Client: My target is an IDEAL domain-containing protein from Alicyclobacillaceae, and my binder is an 89-residue minibinder. Where does it sit?

Target sequence: MIAKEELLLLKTKILPQGADSILDFLAARHQQVELTHIVLENVPLLIIGRHGMIARIPAAGSVQKVSKPDEILSRLRSFFNRQDVLYLFVNLPDLPVPSEVTELLREVQKRDNEKERLRQQIDEALSARDKELFIRATNELNRLQSEQNQPVVKSRRFQI

Starting binder: SSLADEVKAEFEKMLEEDPAAVYDMQFKISSEFYKVAERVKAAGDGPGLKKAIRREVAKAALEKALRAKSKEEFIVIIISLIYFLNSLN

Structure prediction before any mutation:
């Protein structure tokens, strides 16, 4: 369970419209609220981020995603009539970047650069009618594309 | 560094345009990382379990990023990985 004070402290962050009212509602019912650091499947979940919210909260025997603050609050009022626990995920973007992420981004860029180099070689081989270079470059490009299965991001690095 | 900063900047633009769609993608991708972590835990729980989880989730994220069908999916994969790895502290 999360402390009432922790919920109220979230109001000092940059939050979307309607989040303050929802945090006040949850603070009054903090005994039925759990903070989560990962997105959990198959539990009642509210996500609060800087630009919006999304809730997956059971209502009337169904589970639909809602993102409008008034609809979220309506679902919360119905939900908290029961003795169930709501999981709260706060998705704010100021987390440090782990080295695994930096290494991943470098690997993606390296592979994108190599594919682009090979595409240029293929174009040059076609212009020069160099059949041997064309076959070698095409085989190597096919190898790179098949090592990690399907083509990624449309031959264009995600614009970095 | 600057690549990660660019990913974060693009993520913020996506959130300004359609936060519900972005969070839905983040929810689905994070669930896949959680499943990878659970498989690693099931294979053993000795010393180095956290390091093994980080390695296998990062590997799954790389494979998914290389197969991303859109810029938006790529960005959400990276952001989801940042959140997941920080949650292991």
């Amino acid at each position: 369970m999360i402390a009432k004070e922790e919920l109220l402290l979230l109001k000092t962050k940059i939050l979307p419209q309607g989040a303050d009212s929802i945090l006040d509602f949850l603070a009054a019912r903090h005994q039925q609220v759990e903070l989560t650091h990962i997105v959990l499947e198959n539990v009642p979940l509210l996500i609060i981020g800087r630009h919006g919210m999304i809730a997956r909260i059971p209502a009337a025997g169904s589970v639909q995603k809602v993102s409008k603050p008034d609809e979220i609050l309506s679902r919360l009022r119905s939900f908290f009539n029961r003795q169930d626990v709501l999981y709260l995920f706060v998705n704010l973007p100021d987390l440090p970047v782990p080295s695994e992420v930096t290494e991943l981004l470098r690997e993606v860029q390296k592979r994108d650069n190599e594919k682009e180099r090979l595409r240029q070689q293929i174009d040059e081989a076609l212009s020069a009618r160099d059949k041997e270079l064309f076959i070698r470059a095409t085989n190597e490009l096919n190898r790179l594309q098949s090592e990690q299965n399907q083509p990624v991001v449309k031959s264009r690095r995600f614009q970095i | 560094s600057s690549l990660a900063d660019e990913v974060k900047a693009e993520f913020e633009k996506m959130l300004e345009e359609d936060p519900a769609a972005v969070y839905d993608m983040q929810f689905k991708i994070s669930s896949e990382f959680y499943k990878v972590a659970e498989r690693v835990k099931a294979a053993g729980d000795g010393p180095g379990l956290k390091k093994a989880i980080r390695r296998e989730v990062a590997k799954a994220a790389l494979e998914k990023a290389l197969r991303a069908k859109s810029k938006e999916e790529f960005i959400v994969i990276i952001i989801s990985l940042i959140y997941f790895l920080n949650s292991l502290n």

Consultant: It covers a largely hydrophobic strand-and-loop surface around target I38, V39, I47 and F89, then follows the loop from N91 to P98 onto the helix bearing V101 and L105. All structures and outcomes here are computed predictions, with no experimental measurement behind them. Each candidate is compared with the template, meaning the best design so far.

Client: What does S70L/N86V do?

Consultant: It ranks about the same as the start. Binder loop residue S70 grazes target V153, while leucine finds no stable partner. In helix 4, N86 rests on target L95 and P96 and hydrogen-bonds to the P96 backbone. Valine cannot make that bond and only brushes the loop, yet the pair carries no evident cost.

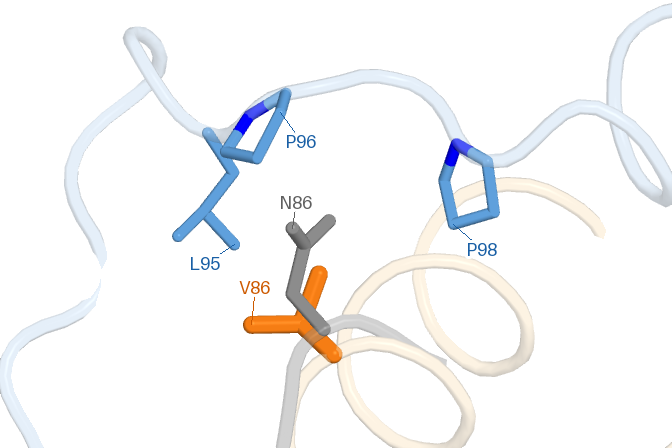
N86V beside target L95, P96 and P98, with the old side chain gray, the new one orange and target residues blue. Throughout, dashed lines are the polar contacts of just the one model drawn; the text counts only contacts that most of the models share.

Client: And S30V, in helix 2?

Consultant: The ranking holds level. Serine has no consistent contact, whereas valine meets target I38. The hydrophobic pairing is reasonable, but an added contact need not improve a design.

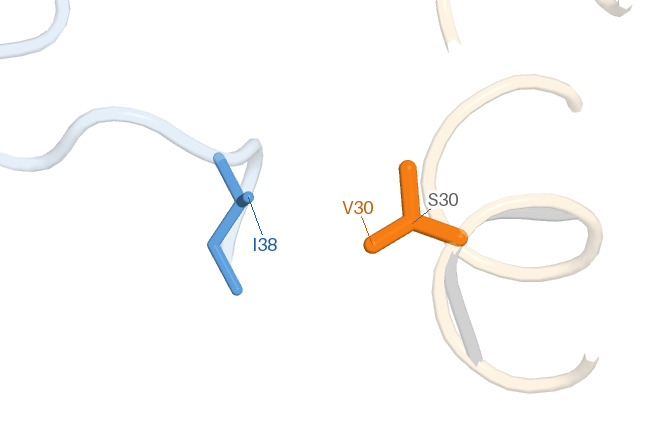
S30V near target I38, with the old binder overlaid on the new pose.

Client: What about its neighbor, S31V?

Consultant: This candidate also ties with the template. Serine skims target V39, and valine lies against target E41, whose charged end has little to gain from a nonpolar group.

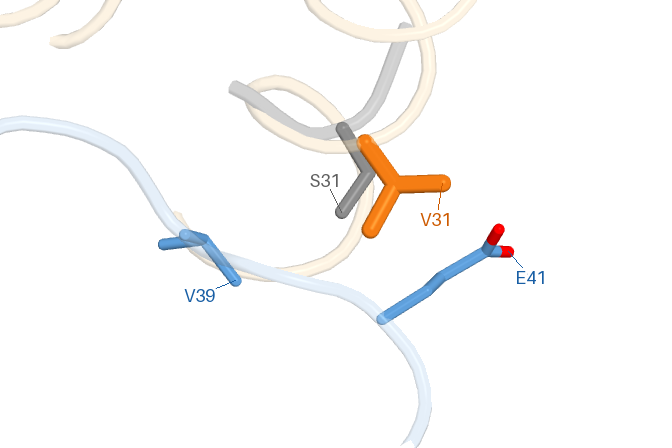
S31V with target V39 and E41.

Client: How does Y23H/Y83N fare?

Consultant: It makes no real difference to the rank. In helix 2, histidine keeps Y23's contacts with target I47 and I54 but loses N91. In helix 4, Y83 touches target F89, N91 and L95, hydrogen-bonding to N91 and the L92 backbone. The shorter asparagine retains only F89, suggesting those bonds matter less than they appear to.

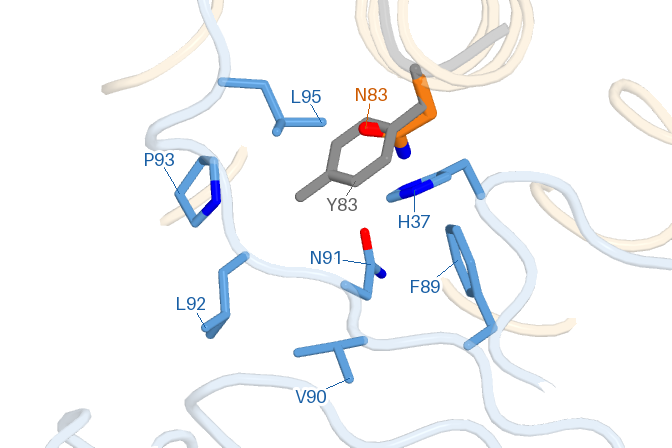
Y83N among target F89, N91, L92 and L95.

Client: What happens with L15A/Y23R?

Consultant: It ranks roughly even. Binder L15, in helix 1, leans on target H51, and Y23 on target I47, I54 and N91. Neither replacement holds a contact. The binder shifts, also separating its E12 and E16 from target H51 and its Y34 from target I38. The contacts do not explain why the rank survives.

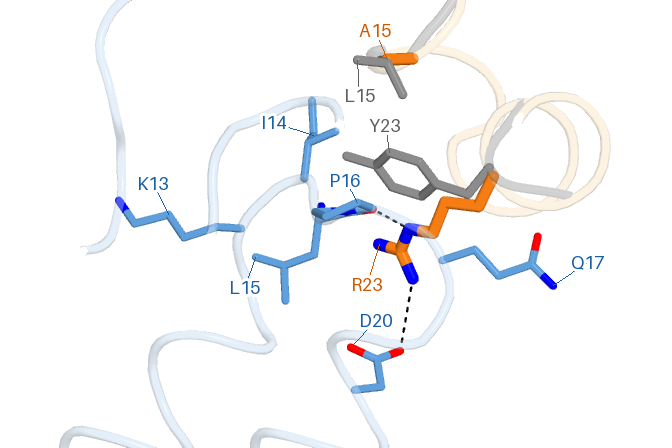
L15A/Y23R with target K13, I14, L15, P16, Q17 and D20, the old binder overlaid on the new pose.

Client: Does F84W change anything?

Consultant: The rank stays about where it is. In helix 4, the larger ring turns a glancing touch on target I38 into fuller contact. Binder F27 also reaches target I47, while binder N86 stops resting against target P96, so gains and losses may offset each other.

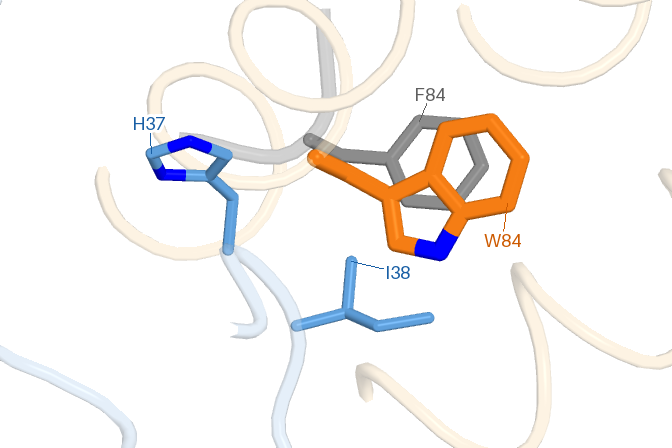
F84W beside target H37 and I38.

Client: What about R54S, in helix 3?

Consultant: It ranks alongside the template. Arginine forms a salt bridge with target E100, which the short, neutral serine scarcely reaches. That charge pair seems dispensable, perhaps because water competes for it.

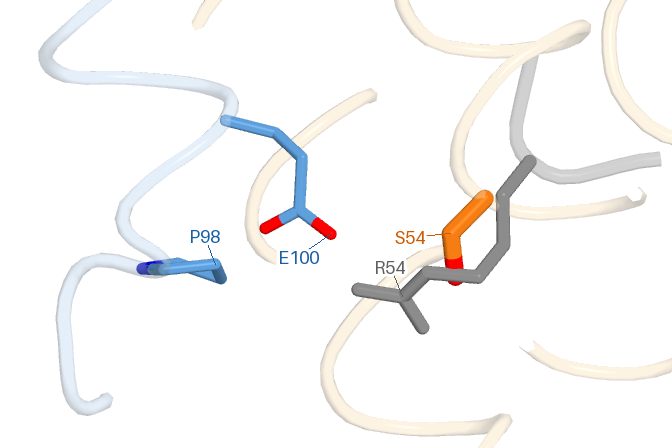
R54S near target P98 and E100.

Client: And R54Y?

Consultant: Again the ranking is essentially unchanged. Tyrosine lies against target E100 in place of the salt bridge, and binder L85 loses contact with that glutamate. With charged, small and aromatic residues faring alike, position 54 looks tolerant.

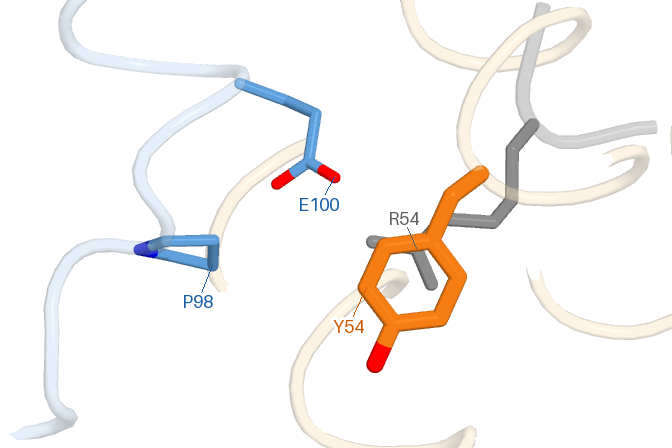
R54Y near target P98 and E100.

Client: How does P19A compare?

Consultant: It comes out level. Proline, early in helix 2, makes no lasting contact, while alanine touches target H51. A methyl group probably buries too little surface to matter.

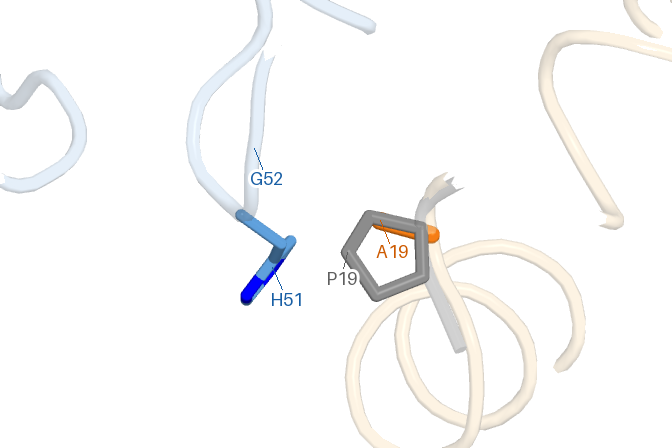
P19A beside target H51 and G52.

Client: What comes of L15Q/Q26N?

Consultant: It ranks neither better nor worse. Glutamine preserves leucine's contact with target H51. In helix 2, shortening Q26 to asparagine removes a hydrogen bond to target N91 and leaves a faint touch on target F89, so that bond appears optional here.

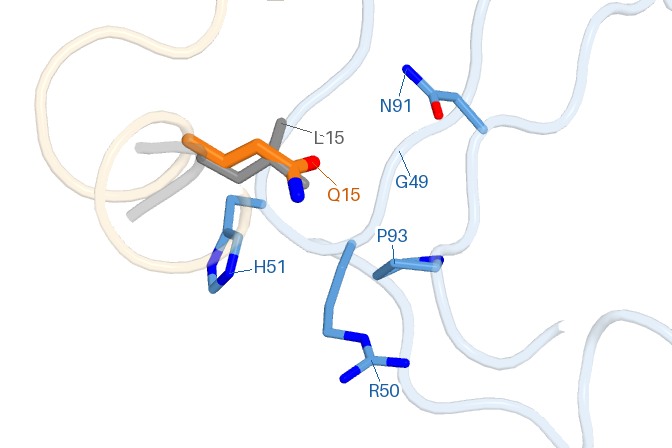
L15Q with target R50, H51, N91 and P93.

Client: And E6Q/E63N?

Consultant: Another tie, so the starting binder remains the template. In helix 1, position 6 goes from grazing target F158 to resting on I160, at the target's very end. Position 63, in helix 3, has no regular partner either way. Neither negative charge seems necessary.

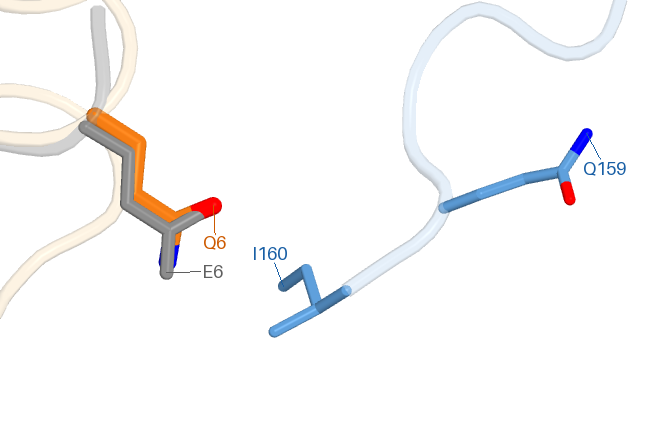
E6Q near target Q159 and I160.

Client: What does F27A do?

Consultant: It ranks better and becomes the template. In helix 2, phenylalanine spreads across target V39, L40, E41, L45 and R56. Alanine keeps just V39, and binder Y23 gains a hydrogen bond to target N91. The bulky ring may fit poorly beside charged E41 and R56, with its removal letting the helix settle.

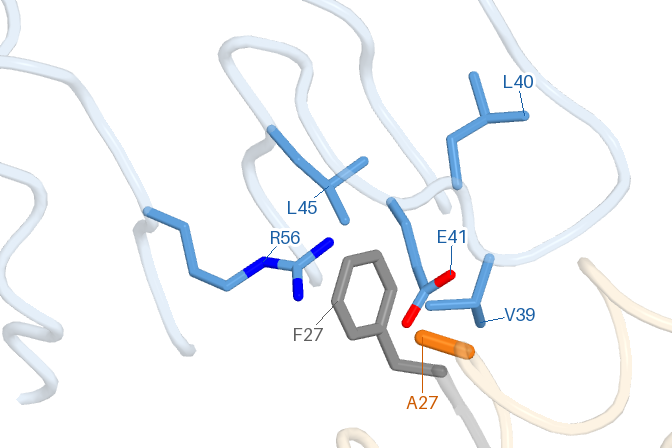
F27A among target V39, L40, E41, L45 and R56.

Client: How about Y34M on that template?

Consultant: This ranks better too, and the mutation is carried forward with F27A. Y34, farther along helix 2, touches target I38 in the starting design but has no steady partner in the F27A template. Methionine reaches both I38 and L40, probably because its flexible, nonpolar chain adapts to them more easily than a rigid ring.

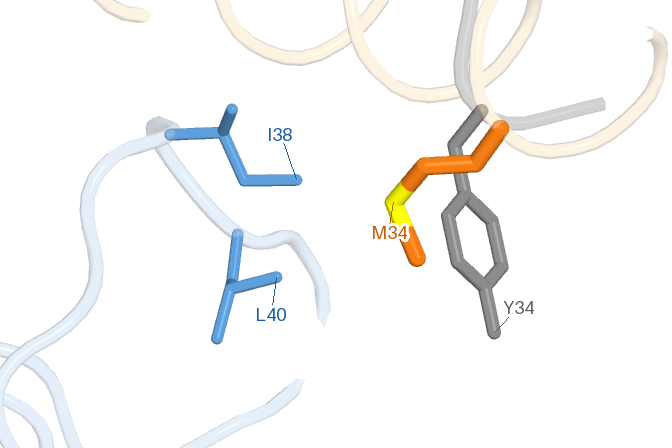
Y34M beside target I38 and L40.

Client: What is the effect of F84L?

Consultant: The rank hardly moves, so F84 stays. Both side chains sit against target I38, although binder N86 loses its packing against target P96. Together with the tryptophan result, this suggests position 84 accepts hydrophobic residues of different sizes.

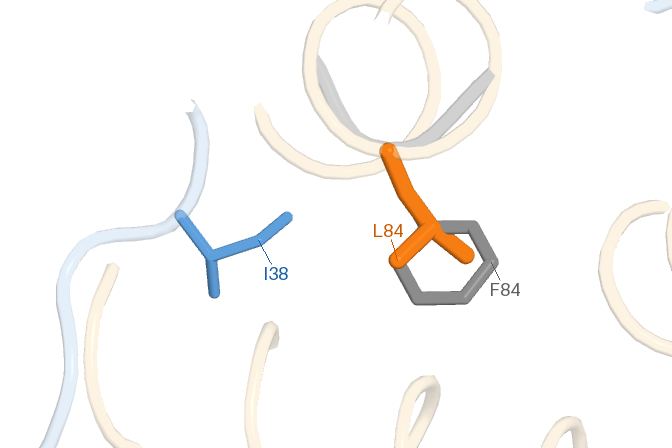
F84L beside target I38.

Client: And F11Y/Y83N?

Consultant: The pair ranks better and joins the template. In helix 1, F11 only brushes target N91, whereas tyrosine, with its added hydroxyl, presses against it and forms a hydrogen bond. Y83N gives up bonds to target N91 and the L92 backbone, leaving light touches on H37, I38, F89 and L95. Binder S30 also gains contact with target I38. Y11 may take over as N91's partner, but neither mutation appears alone, so the credit belongs to the pair.

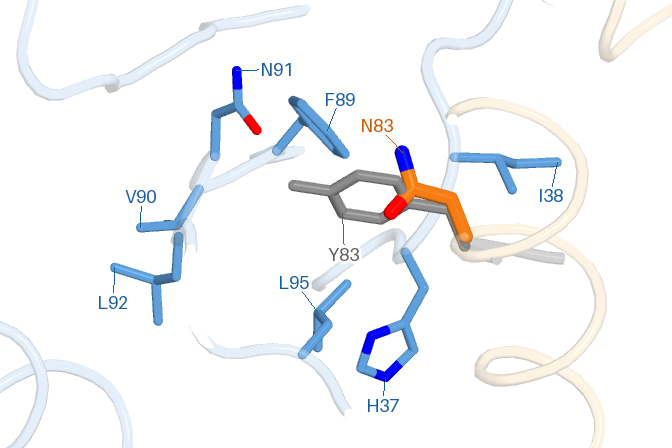
Y83N among target H37, I38, F89, N91, L92 and L95.

Client: Which design is best overall?

Consultant: The one carrying F11Y/F27A/Y34M/Y83N, which ranks far better than the start and has a confidently predicted interface.

Its sequence: SSLADEVKAEYEKMLEEDPAAVYDMQAKISSEFMKVAERVKAAGDGPGLKKAIRREVAKAALEKALRAKSKEEFIVIIISLINFLNSLN

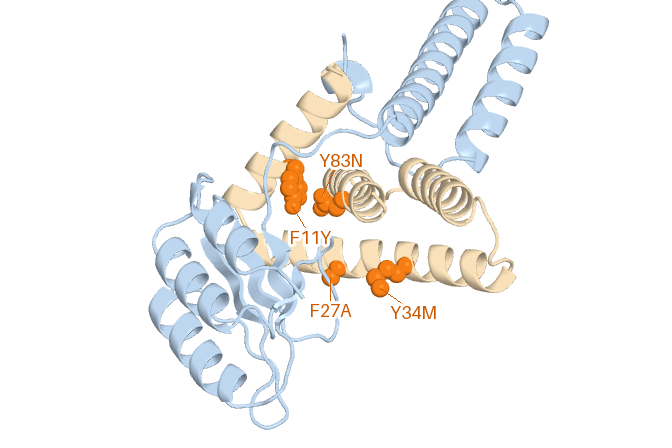
The final complex, with the target pale blue, the binder pale orange and the F11Y/F27A/Y34M/Y83N side chains as orange spheres.

Client: So what does this target want from a binder?

Consultant: The predictions favor a small residue at binder position 27, facing target V39 and E41, and a flexible hydrophobic one at 34, against target I38 and L40. Around target N91, they favor a hydrogen-bonding tyrosine at 11 combined with the smaller, polar asparagine at 83.

Much of the remaining modelled interface is nonpolar. Binder Y23 covers target V39, I47 and I54, while binder L3, L62, F74, I78, L81 and I82 line the target helix from V101 to V108. Binder K8 hydrogen-bonds to the target's L95 backbone, and binder D24 pairs with target K65. Apart from Y23, these are never varied, so their importance is inferred from structure alone.

The predictions argue against a bulky ring at 27 and prefer methionine to tyrosine at 34. They give no reward for valine at 30 or 31, a larger ring at 84, or L15A/Y23R, which displaces the binder. They seem to favor how well a side chain fits over how much it touches.